Changes to a nanobody modelled against a Mammaliicoccus sciuri helix-turn-helix protein

The target was the transcriptional regulator SarA/SarZ/Rot-like helix-turn-helix domain-containing protein of Mammaliicoccus sciuri, possibly a single domain of it.

Target sequence: MNLKQIKNYLDYMEKIEKEILKEFGIDLNDLKIILIISNNNNTISKVEAYKHSNLKVSAFNIHVKKLYKLGYIHKERDVVDERTLILSTNQKLVNKIEERFNLIKRL

Starting nanobody, numbered sequentially rather than by an antibody scheme: EVQLQASGGGLVQAGGSLRLSCAASRSIAGALGLGWYRQAPGKQRELVASIIGRRIIDYPDSVKGRFAISRDNAENTVYLQMNSLKPEDTAVYYCNTELSPRRNFWGQGTQVTVSS

This is the structural model for those sequences.
């Protein structure tokens, strides 16, 4: 990968950041958490989501709280193990985000 | 478990307006999705309006610009404002909440009849 390719990725990521903030009110770390949940059939334990996030625990918790307040994720305790929190998201949200990315590609 | 009660239907002349309400038996603030659907006799149930979170709202082209969905988390209520009603909007209207991916709850319908 050369520096020209890296610059193109950085420019594309800036477009993504602007679009997801404008359309969804989220940043890249919020998106990362949504995608971690989505990639696990829209449901994953909070502990496993944290492990995949590569975030400090304080930052991860702030983003989870934000996403819950925005209505983009659901939180509930596991029926079997009440110490475990389960995070879930809506496939319709994921589809909407993907639609906006496809529009960015065409621009 | 969430119980949903839809109300506000009735008979209205073409060009008129109705506001539907859907009261939830418990908090809907954490629900992944909220929506309104309708079913006319002999037809499949179709989406009329959906809201994800506080800002992602969808309408099919048949109602876009005429219908507006909203939510009031303090009252645990979802609304559907229907303007410029047409006879084609005649149907039973159902509200829905998706609490989580496999937990969907449906209200009983409310009849909307639009006369020409």
């Amino acid at each position: 990968m050369n520096l020209k390719q890296i610059k193109n990725y950085l420019d594309y990521m800036e477009k993504i950041e602007k679009e997801i903030l404008k359309e969804f009110g989220i940043d890249l770390n919020d998106l990362k958490i949504i995608l971690i949940i989505s990639n696990n059939n829209n449901t994953i334990s909070k502990v496993e989501a944290y492990k995949h996030s590569n975030l400090k625990v304080s930052a991860f918790n702030i983003h989870v709280k934000k996403l819950y307040k925005l209505g983009y994720i659901h939180k509930e305790r596991d029926v079997v193990d009440e110490r475990t929190l389960i995070l879930s998201t809506n496939q319709k949200l994921v589809n909407k985000i993907e639609e906006r990315f496809n529009l960015i590609k065409r621009l | 478990e969430v119980q949903l009660q839809a109300s506000g239907g009735g008979l209205v002349q073409a060009g008129g307006s109705l506001r539907l309400s859907c009261a939830a038996s418990r908090s809907i603030a954490g629900a992944l999705g909220l929506g309104w659907y309708r079913q006319a006799p002999g037809k499949q149930r179709e989406l009329v309006a959906s809201i994800i979170g506080r800002r992602i709202i969808d309408y099919p082209d048949s109602v876009k610009g005429r219908f507006a969905i909203s939510r009031d988390n303090a009252e645990n209520t979802v609304y559907l404002q229907m303007n410029s009603l047409k006879p084609e909007d005649t149907a039973v209207y159902y509200c829905n909440t998706e609490l989580s991916p496999r937990r969907n709850f449906w209200g009983q319908g409310t009849q909307v009849t639009v006369s020409s």

All structures and outcomes described here were predicted, and none was measured experimentally.

The first mutant carried G53S in CDR2, where the glycine had lightly brushed target L70, G71 and Y72. Its predicted complex was looser than that of the starting design, which remained the incumbent. No reliable binding arrangement emerged, perhaps because this close approach left no room for a side chain or required a backbone shape that favors glycine.

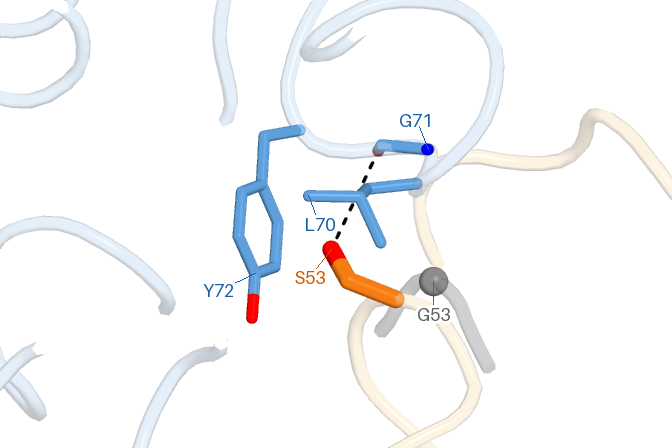
G53S beside target L70, G71 and Y72, with the old side chain in gray, the new one in orange and target residues in blue. The close-ups each come from a single predicted structure, whose polar contacts are dashed; some don't hold up in repeat predictions, and the text doesn't count them.

In CDR1, G30N replaced a glycine whose backbone had hydrogen-bonded to target H74. The change greatly boosted predicted affinity, and this mutant became the incumbent. N30 lay against target Y68 instead, binder I52 reached target K96, and binder P101 met H74, while binder L32 withdrew from target I73, S88 and T89. The benefit may therefore have come from a resettling of the loops as much as from the asparagine's own contact.

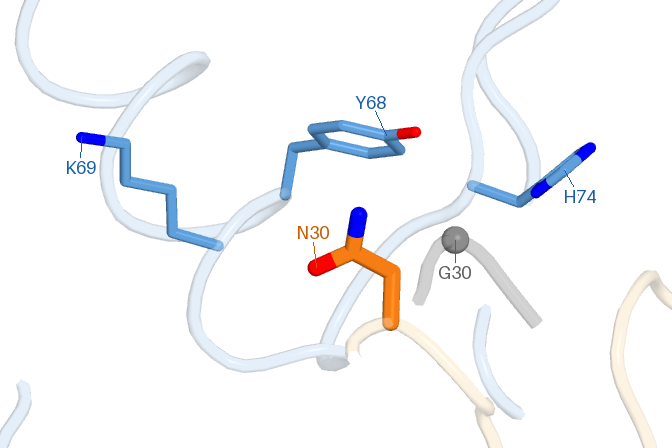
G30N with target Y68, K69 and H74.

I56V shortened a CDR2 residue that rested against target F24 and Y72. It probably left the binder holding the target just as tightly, and was not adopted. Valine kept both contacts, suggesting that a smaller branched hydrophobic side chain was enough for this aromatic patch.

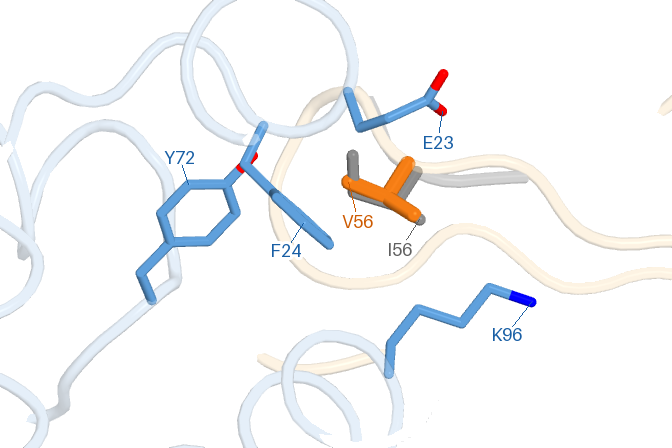
I56V with target E23, F24, Y72 and K96.

E98R reversed the charge of a CDR3 residue that formed a salt bridge with target K92. The modelled complex was far looser than the incumbent's. R98 only grazed target N90, and new hydrogen bonds from binder Y37 to K92 and from binder L99 and R103 to target H74 did not compensate. A positive charge beside K92 was probably unfavorable.

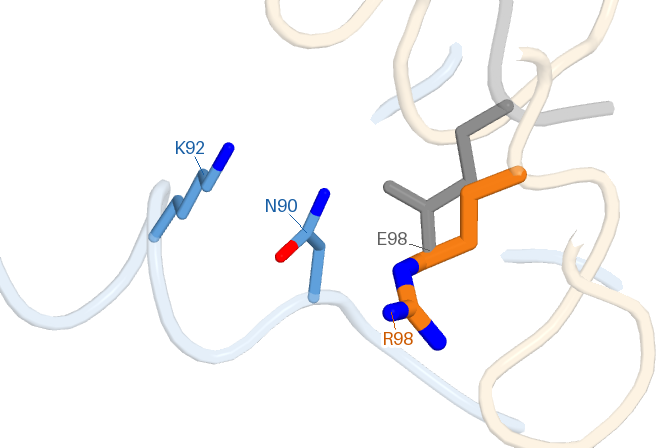
E98R with target N90 and K92.

L99F enlarged the next CDR3 residue, which had made only slight contact with target H74. The change compromised predicted affinity. The ring merely skimmed H74 and target S88, while binder S100 and P101 lost H74 and binder I52 lost target K96. Despite added CDR1 contacts, the different shape at position 99 seemed to cost more by displacing its neighbors.

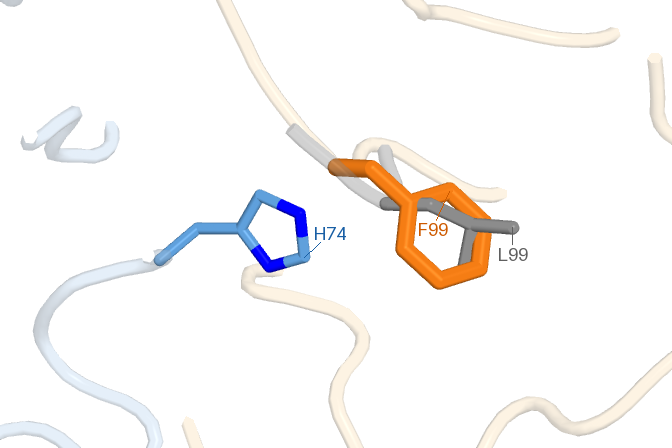
L99F near target H74, with the old binder laid onto the new pose.

The next mutant combined L32N/G53Y/R54D. In CDR1, L32 had lain against target H74 and N90, with a backbone hydrogen bond to N90, and G53 had brushed target L70, G71, Y72 and N90. R54 had hydrogen-bonded to the backbones of target K69 and L70 and rested against L70. This binder was expected to hold the target much less tightly, and it could not be placed with confidence. No change could be blamed alone, although tyrosine occupied a position where even serine had been unfavorable.

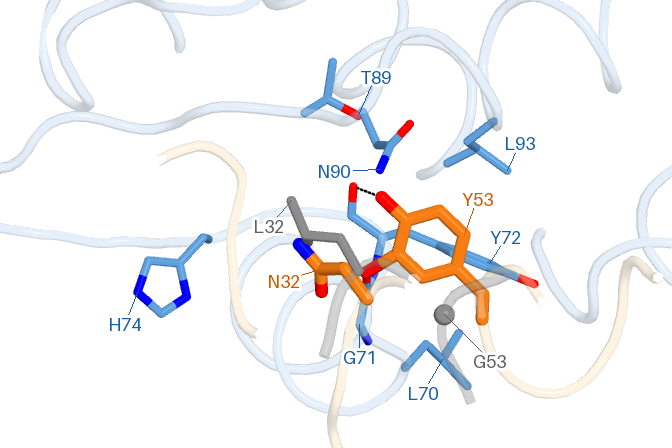
G53Y and L32N with target L70, G71, Y72, H74 and N90.

G33F/R54K/I56V altered a CDR1 glycine with no steady target contact, the arginine beside target K69 and L70, and the isoleucine against target F24 and Y72. The resulting complex was likely tighter, and all three changes joined G30N in the new incumbent. F33 lay against target K92, plausibly along its hydrocarbon stem. K54 touched K69 and L70 and kept the backbone-to-backbone bond with L70, and V56 retained its aromatic partners. Binder N30 loosened from target Y68, and binder I52 from target K96. Since I56V alone had been neutral, the gain probably involved G33F, R54K or both.

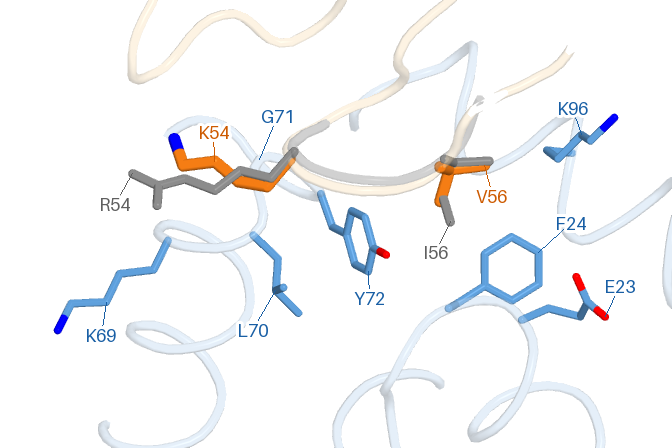
I56V and R54K with target F24, K69, L70, Y72 and K96.

In L32M/L34M/R55I, L32 had touched target H74 and bonded through its backbone to N90, L34 had no steady contact, and R55 in CDR2 had leaned on target F24. Together the changes spared predicted affinity, and the incumbent stood. M32 kept the backbone bond and lay along target I73, H74 and N90, M34 stayed clear, and I55 turned to target L70. Binder N30 regained target Y68 while binder V56 lost Y72, so gains and losses may have balanced.

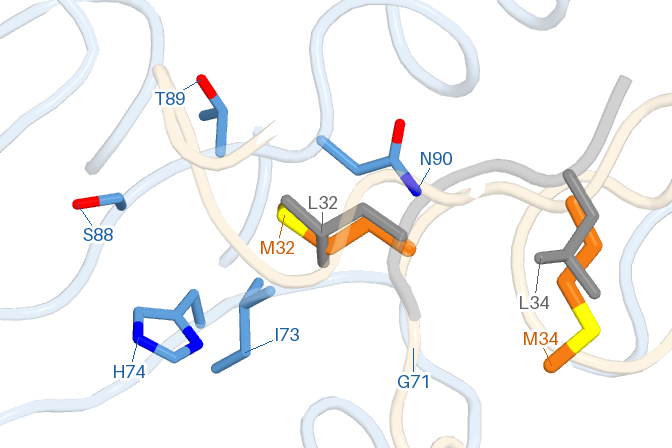
L32M and L34M with target I73, H74, T89 and N90.

L32F/F33L/L99I exchanged the leucine at target H74 and N90, the phenylalanine on target K92 and the leucine grazing H74. The binder probably gripped the target much less tightly. F32 met target T89 and N90 but lost H74 and the backbone bond, and binder P101 also left H74. L33 and I99 kept their predecessors' partners. The ring at position 32 may have shifted CDR1, though its effect was not isolated.

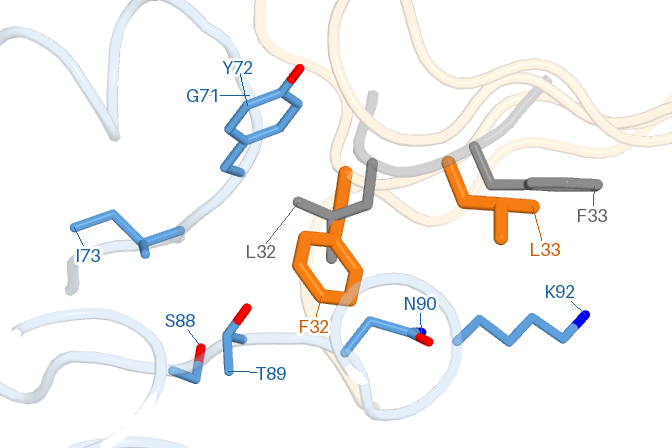
L32F and F33L with target I73, T89, N90 and K92.

L32I/F33L/S100T changed the same two CDR1 residues, at target H74, N90 and K92, along with a CDR3 serine resting on H74. The predicted complex was far looser than the incumbent's. I32 touched target H74, T89 and N90, L33 stayed on K92 and T100 on H74, and binder E98 gained a hydrogen bond to N90. However, the backbone bond from position 32 and the contact of binder P101 with H74 again disappeared. Branching close to the backbone might explain this, but F33L was also common to both mutants.

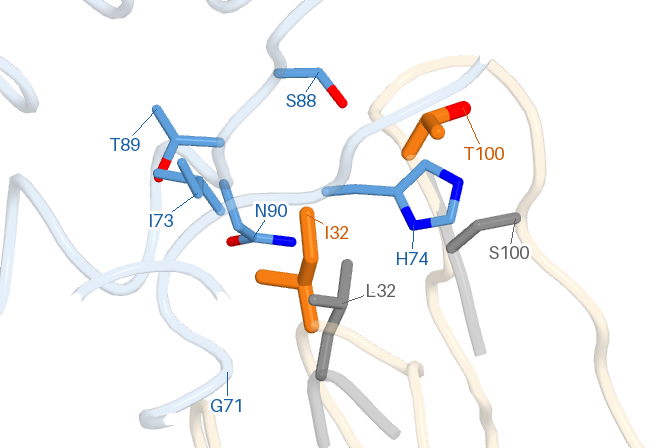
L32I and S100T with target I73, H74, S88, T89 and N90.

L32M was then tested alone, replacing the leucine that touched target H74 and bonded to N90. It spared predicted affinity and was not retained. Methionine preserved both interactions and extended to target I73, while binder P101 added target S88. A flexible side chain without an early branch apparently suited the site, but the additional contacts brought no evident benefit.

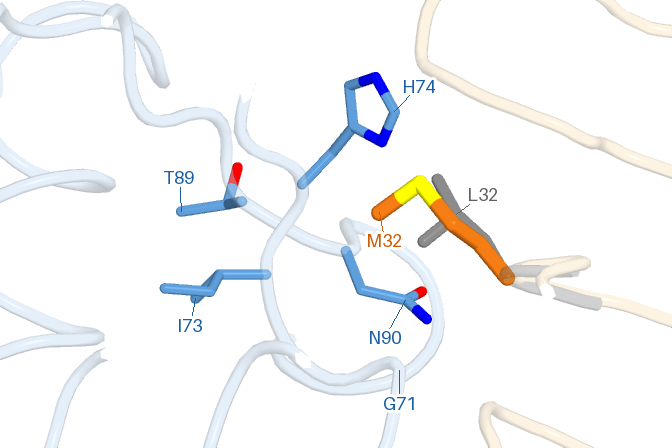
L32M with target I73, H74, T89 and N90.

N30R/F33Y/G53R replaced an asparagine that by now only grazed target Y68, the ring on target K92, and the glycine near target L70, G71 and N90. The binder was predicted to hold the target far less tightly, with no dependable arrangement of the complex. Added positive charge near a lysine-rich surface could have contributed, as could the loss of G53, which all three mutants without a reliable placement shared.

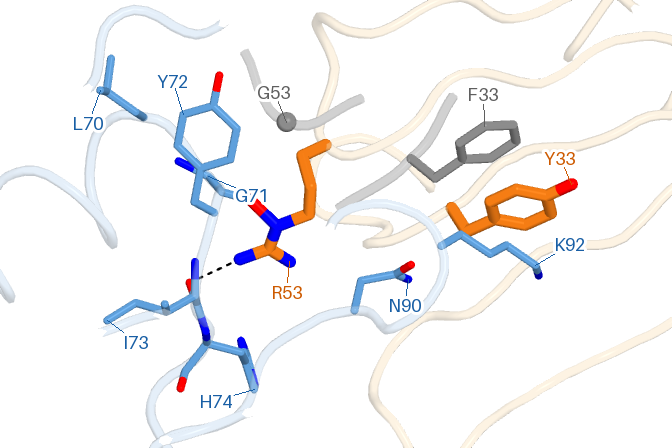
G53R and F33Y with target L70, G71, Y72, N90 and K92.

R55I by itself removed the arginine leaning on target F24. The complex was likely no different in strength, so the incumbent was kept. I55 only skirted target F24, G25 and Y72, and binder I52 regained target K96. The arginine's contact thus appeared dispensable.

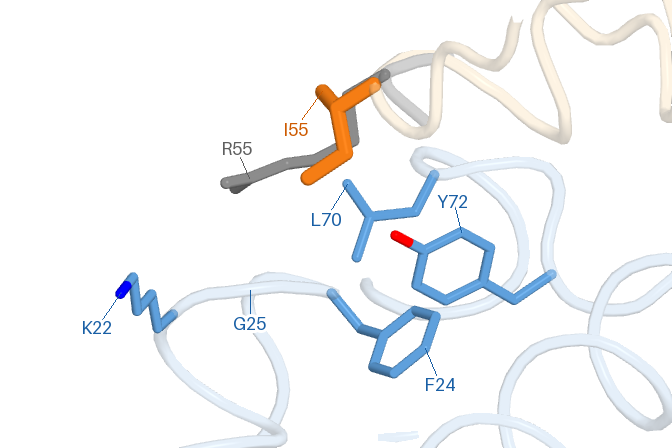
R55I with target F24, G25, L70 and Y72.

F33N/I52E/R55S placed small or polar residues where F33 had met target K92, I52 in CDR2 had met K92 and L93, and R55 had met target F24. The combination severely compromised predicted affinity. N33 stayed on K92 and hydrogen-bonded to target N90, and E52 touched L93 and formed a salt bridge with target K96, but S55 made no lasting contact. Binder V56 slid from target F24 and Y72 to L93 and K96, and binder K54 left target K69. The new polar bonds apparently could not replace the lost hydrophobic fit.

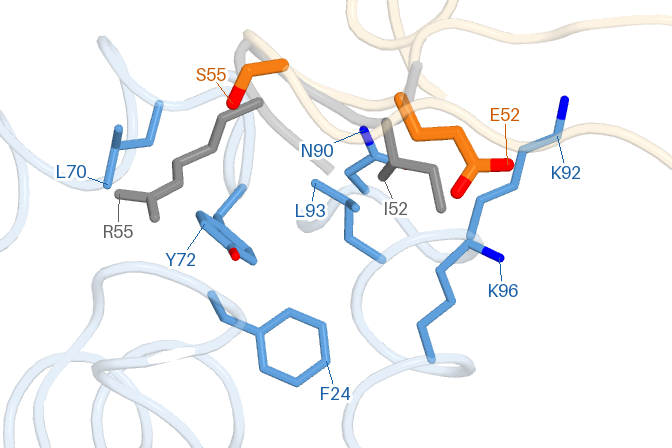
I52E and R55S with target F24, Y72, K92, L93 and K96.

L99I, on its own, reshaped the leucine that grazed target H74. It probably weakened binding. I99 remained just as marginal, but binder P101 lost H74, despite gains elsewhere that included a hydrogen bond from binder N30 to target Y68. As with phenylalanine, the result suggested that leucine mattered by positioning CDR3.

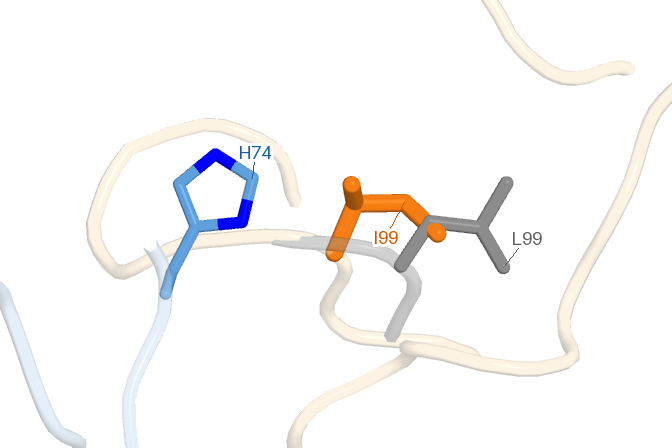
L99I beside target H74.

E98Q neutralized the glutamate paired with target K92. The modelled complex was about as tight as the incumbent's, and the change was not carried forward. Q98 had only a faint contact with K92, so the salt bridge seemed inessential. The earlier penalty for arginine more likely reflected its positive charge or bulk.

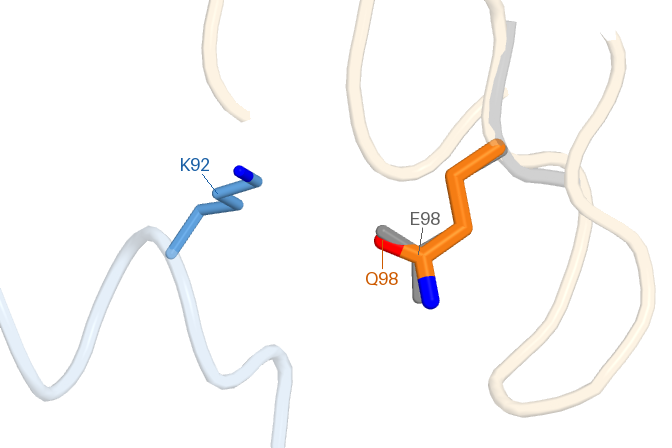
E98Q beside target K92.

I52F enlarged the residue set against target K92 and L93. The change sharply reduced predicted affinity. F52 retained both partners and added target K96, but binder L32 lost its backbone bond to target N90, and binder P101 traded target H74 for S88. The ring may have wedged the binder away from its preferred seat.

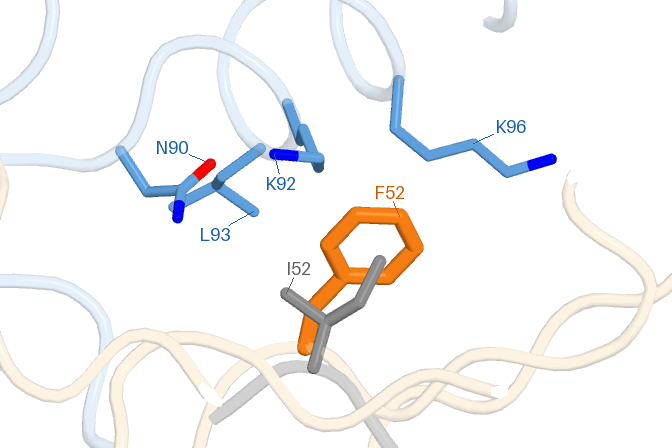
I52F with target N90, K92, L93 and K96.

R55K substituted another positive residue for the arginine on target F24. Binding was probably just as tight, and the incumbent stayed. K55 lay against target L70 instead, and binder I52 reached target K96. Together with R55I, this suggested that position 55 needed neither a particular partner nor a charge.

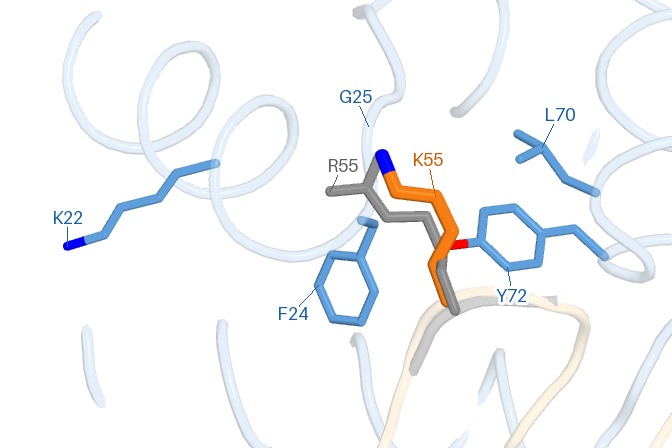
R55K with target F24, G25, L70 and Y72.

L32V/S100G/P101I altered three residues that all touched target H74, with L32 also bonded to N90. The complex was likely far looser than the incumbent's. V32 touched only N90 and lacked the backbone bond, G100 grazed target H74 and S88, and I101 grazed target T43 and S88. New hydrogen bonds from binder N30 to target Y68 and from the binder L99 backbone to H74 were insufficient. The likely cost was the loss of close cover over H74, perhaps with a floppier CDR3.

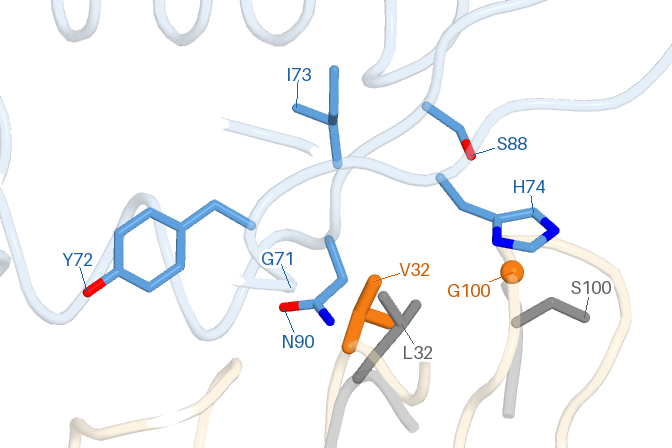
L32V and S100G with target I73, H74, S88 and N90.

The best design overall was G30N/G33F/R54K/I56V. It was predicted to bind far better than the starting nanobody, with moderate confidence in the modelled interface.

Final sequence: EVQLQASGGGLVQAGGSLRLSCAASRSIANALFLGWYRQAPGKQRELVASIIGKRVIDYPDSVKGRFAISRDNAENTVYLQMNSLKPEDTAVYYCNTELSPRRNFWGQGTQVTVSS

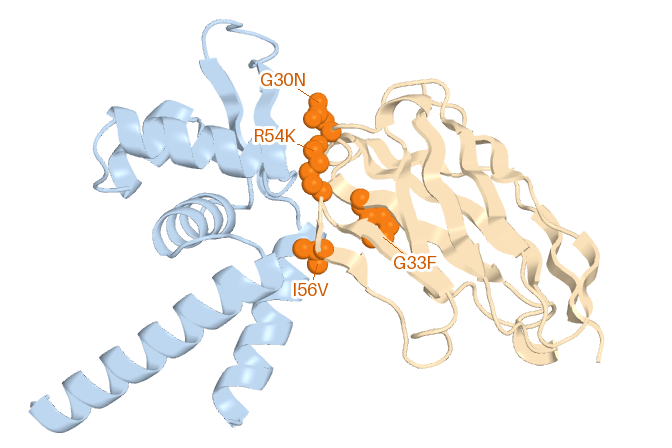
The final complex, with the target in pale blue, the binder in pale orange and side chains that differ from the start as orange spheres.

Overall, the predictions favored a binder that covered target H74, kept backbone hydrogen bonds to target N90 and L70, and set well-fitted hydrophobic side chains against target F24, Y72, K92 and L93. In CDR1, this meant asparagine rather than glycine at 30 and leucine or methionine at 32. Phenylalanine at 33 covered K92, although its contribution was never isolated. In CDR2, they favored isoleucine at 52, glycine at 53 and valine or isoleucine at 56, with K54 beside L70 and the untested D58 paired with target K96. Position 55 accepted arginine, lysine or isoleucine. In CDR3, glutamate or glutamine suited 98, and L99 appeared to hold S100 and P101 against H74.

The predictions argued against a side chain at 53, an aromatic ring at 52, arginine at 98, and phenylalanine or isoleucine at 99. Polar, aromatic or beta-branched residues at 32 also fared poorly, though only in combinations. New contacts did not rescue any mutant that lost the backbone bond to N90 or the contact of P101 with H74.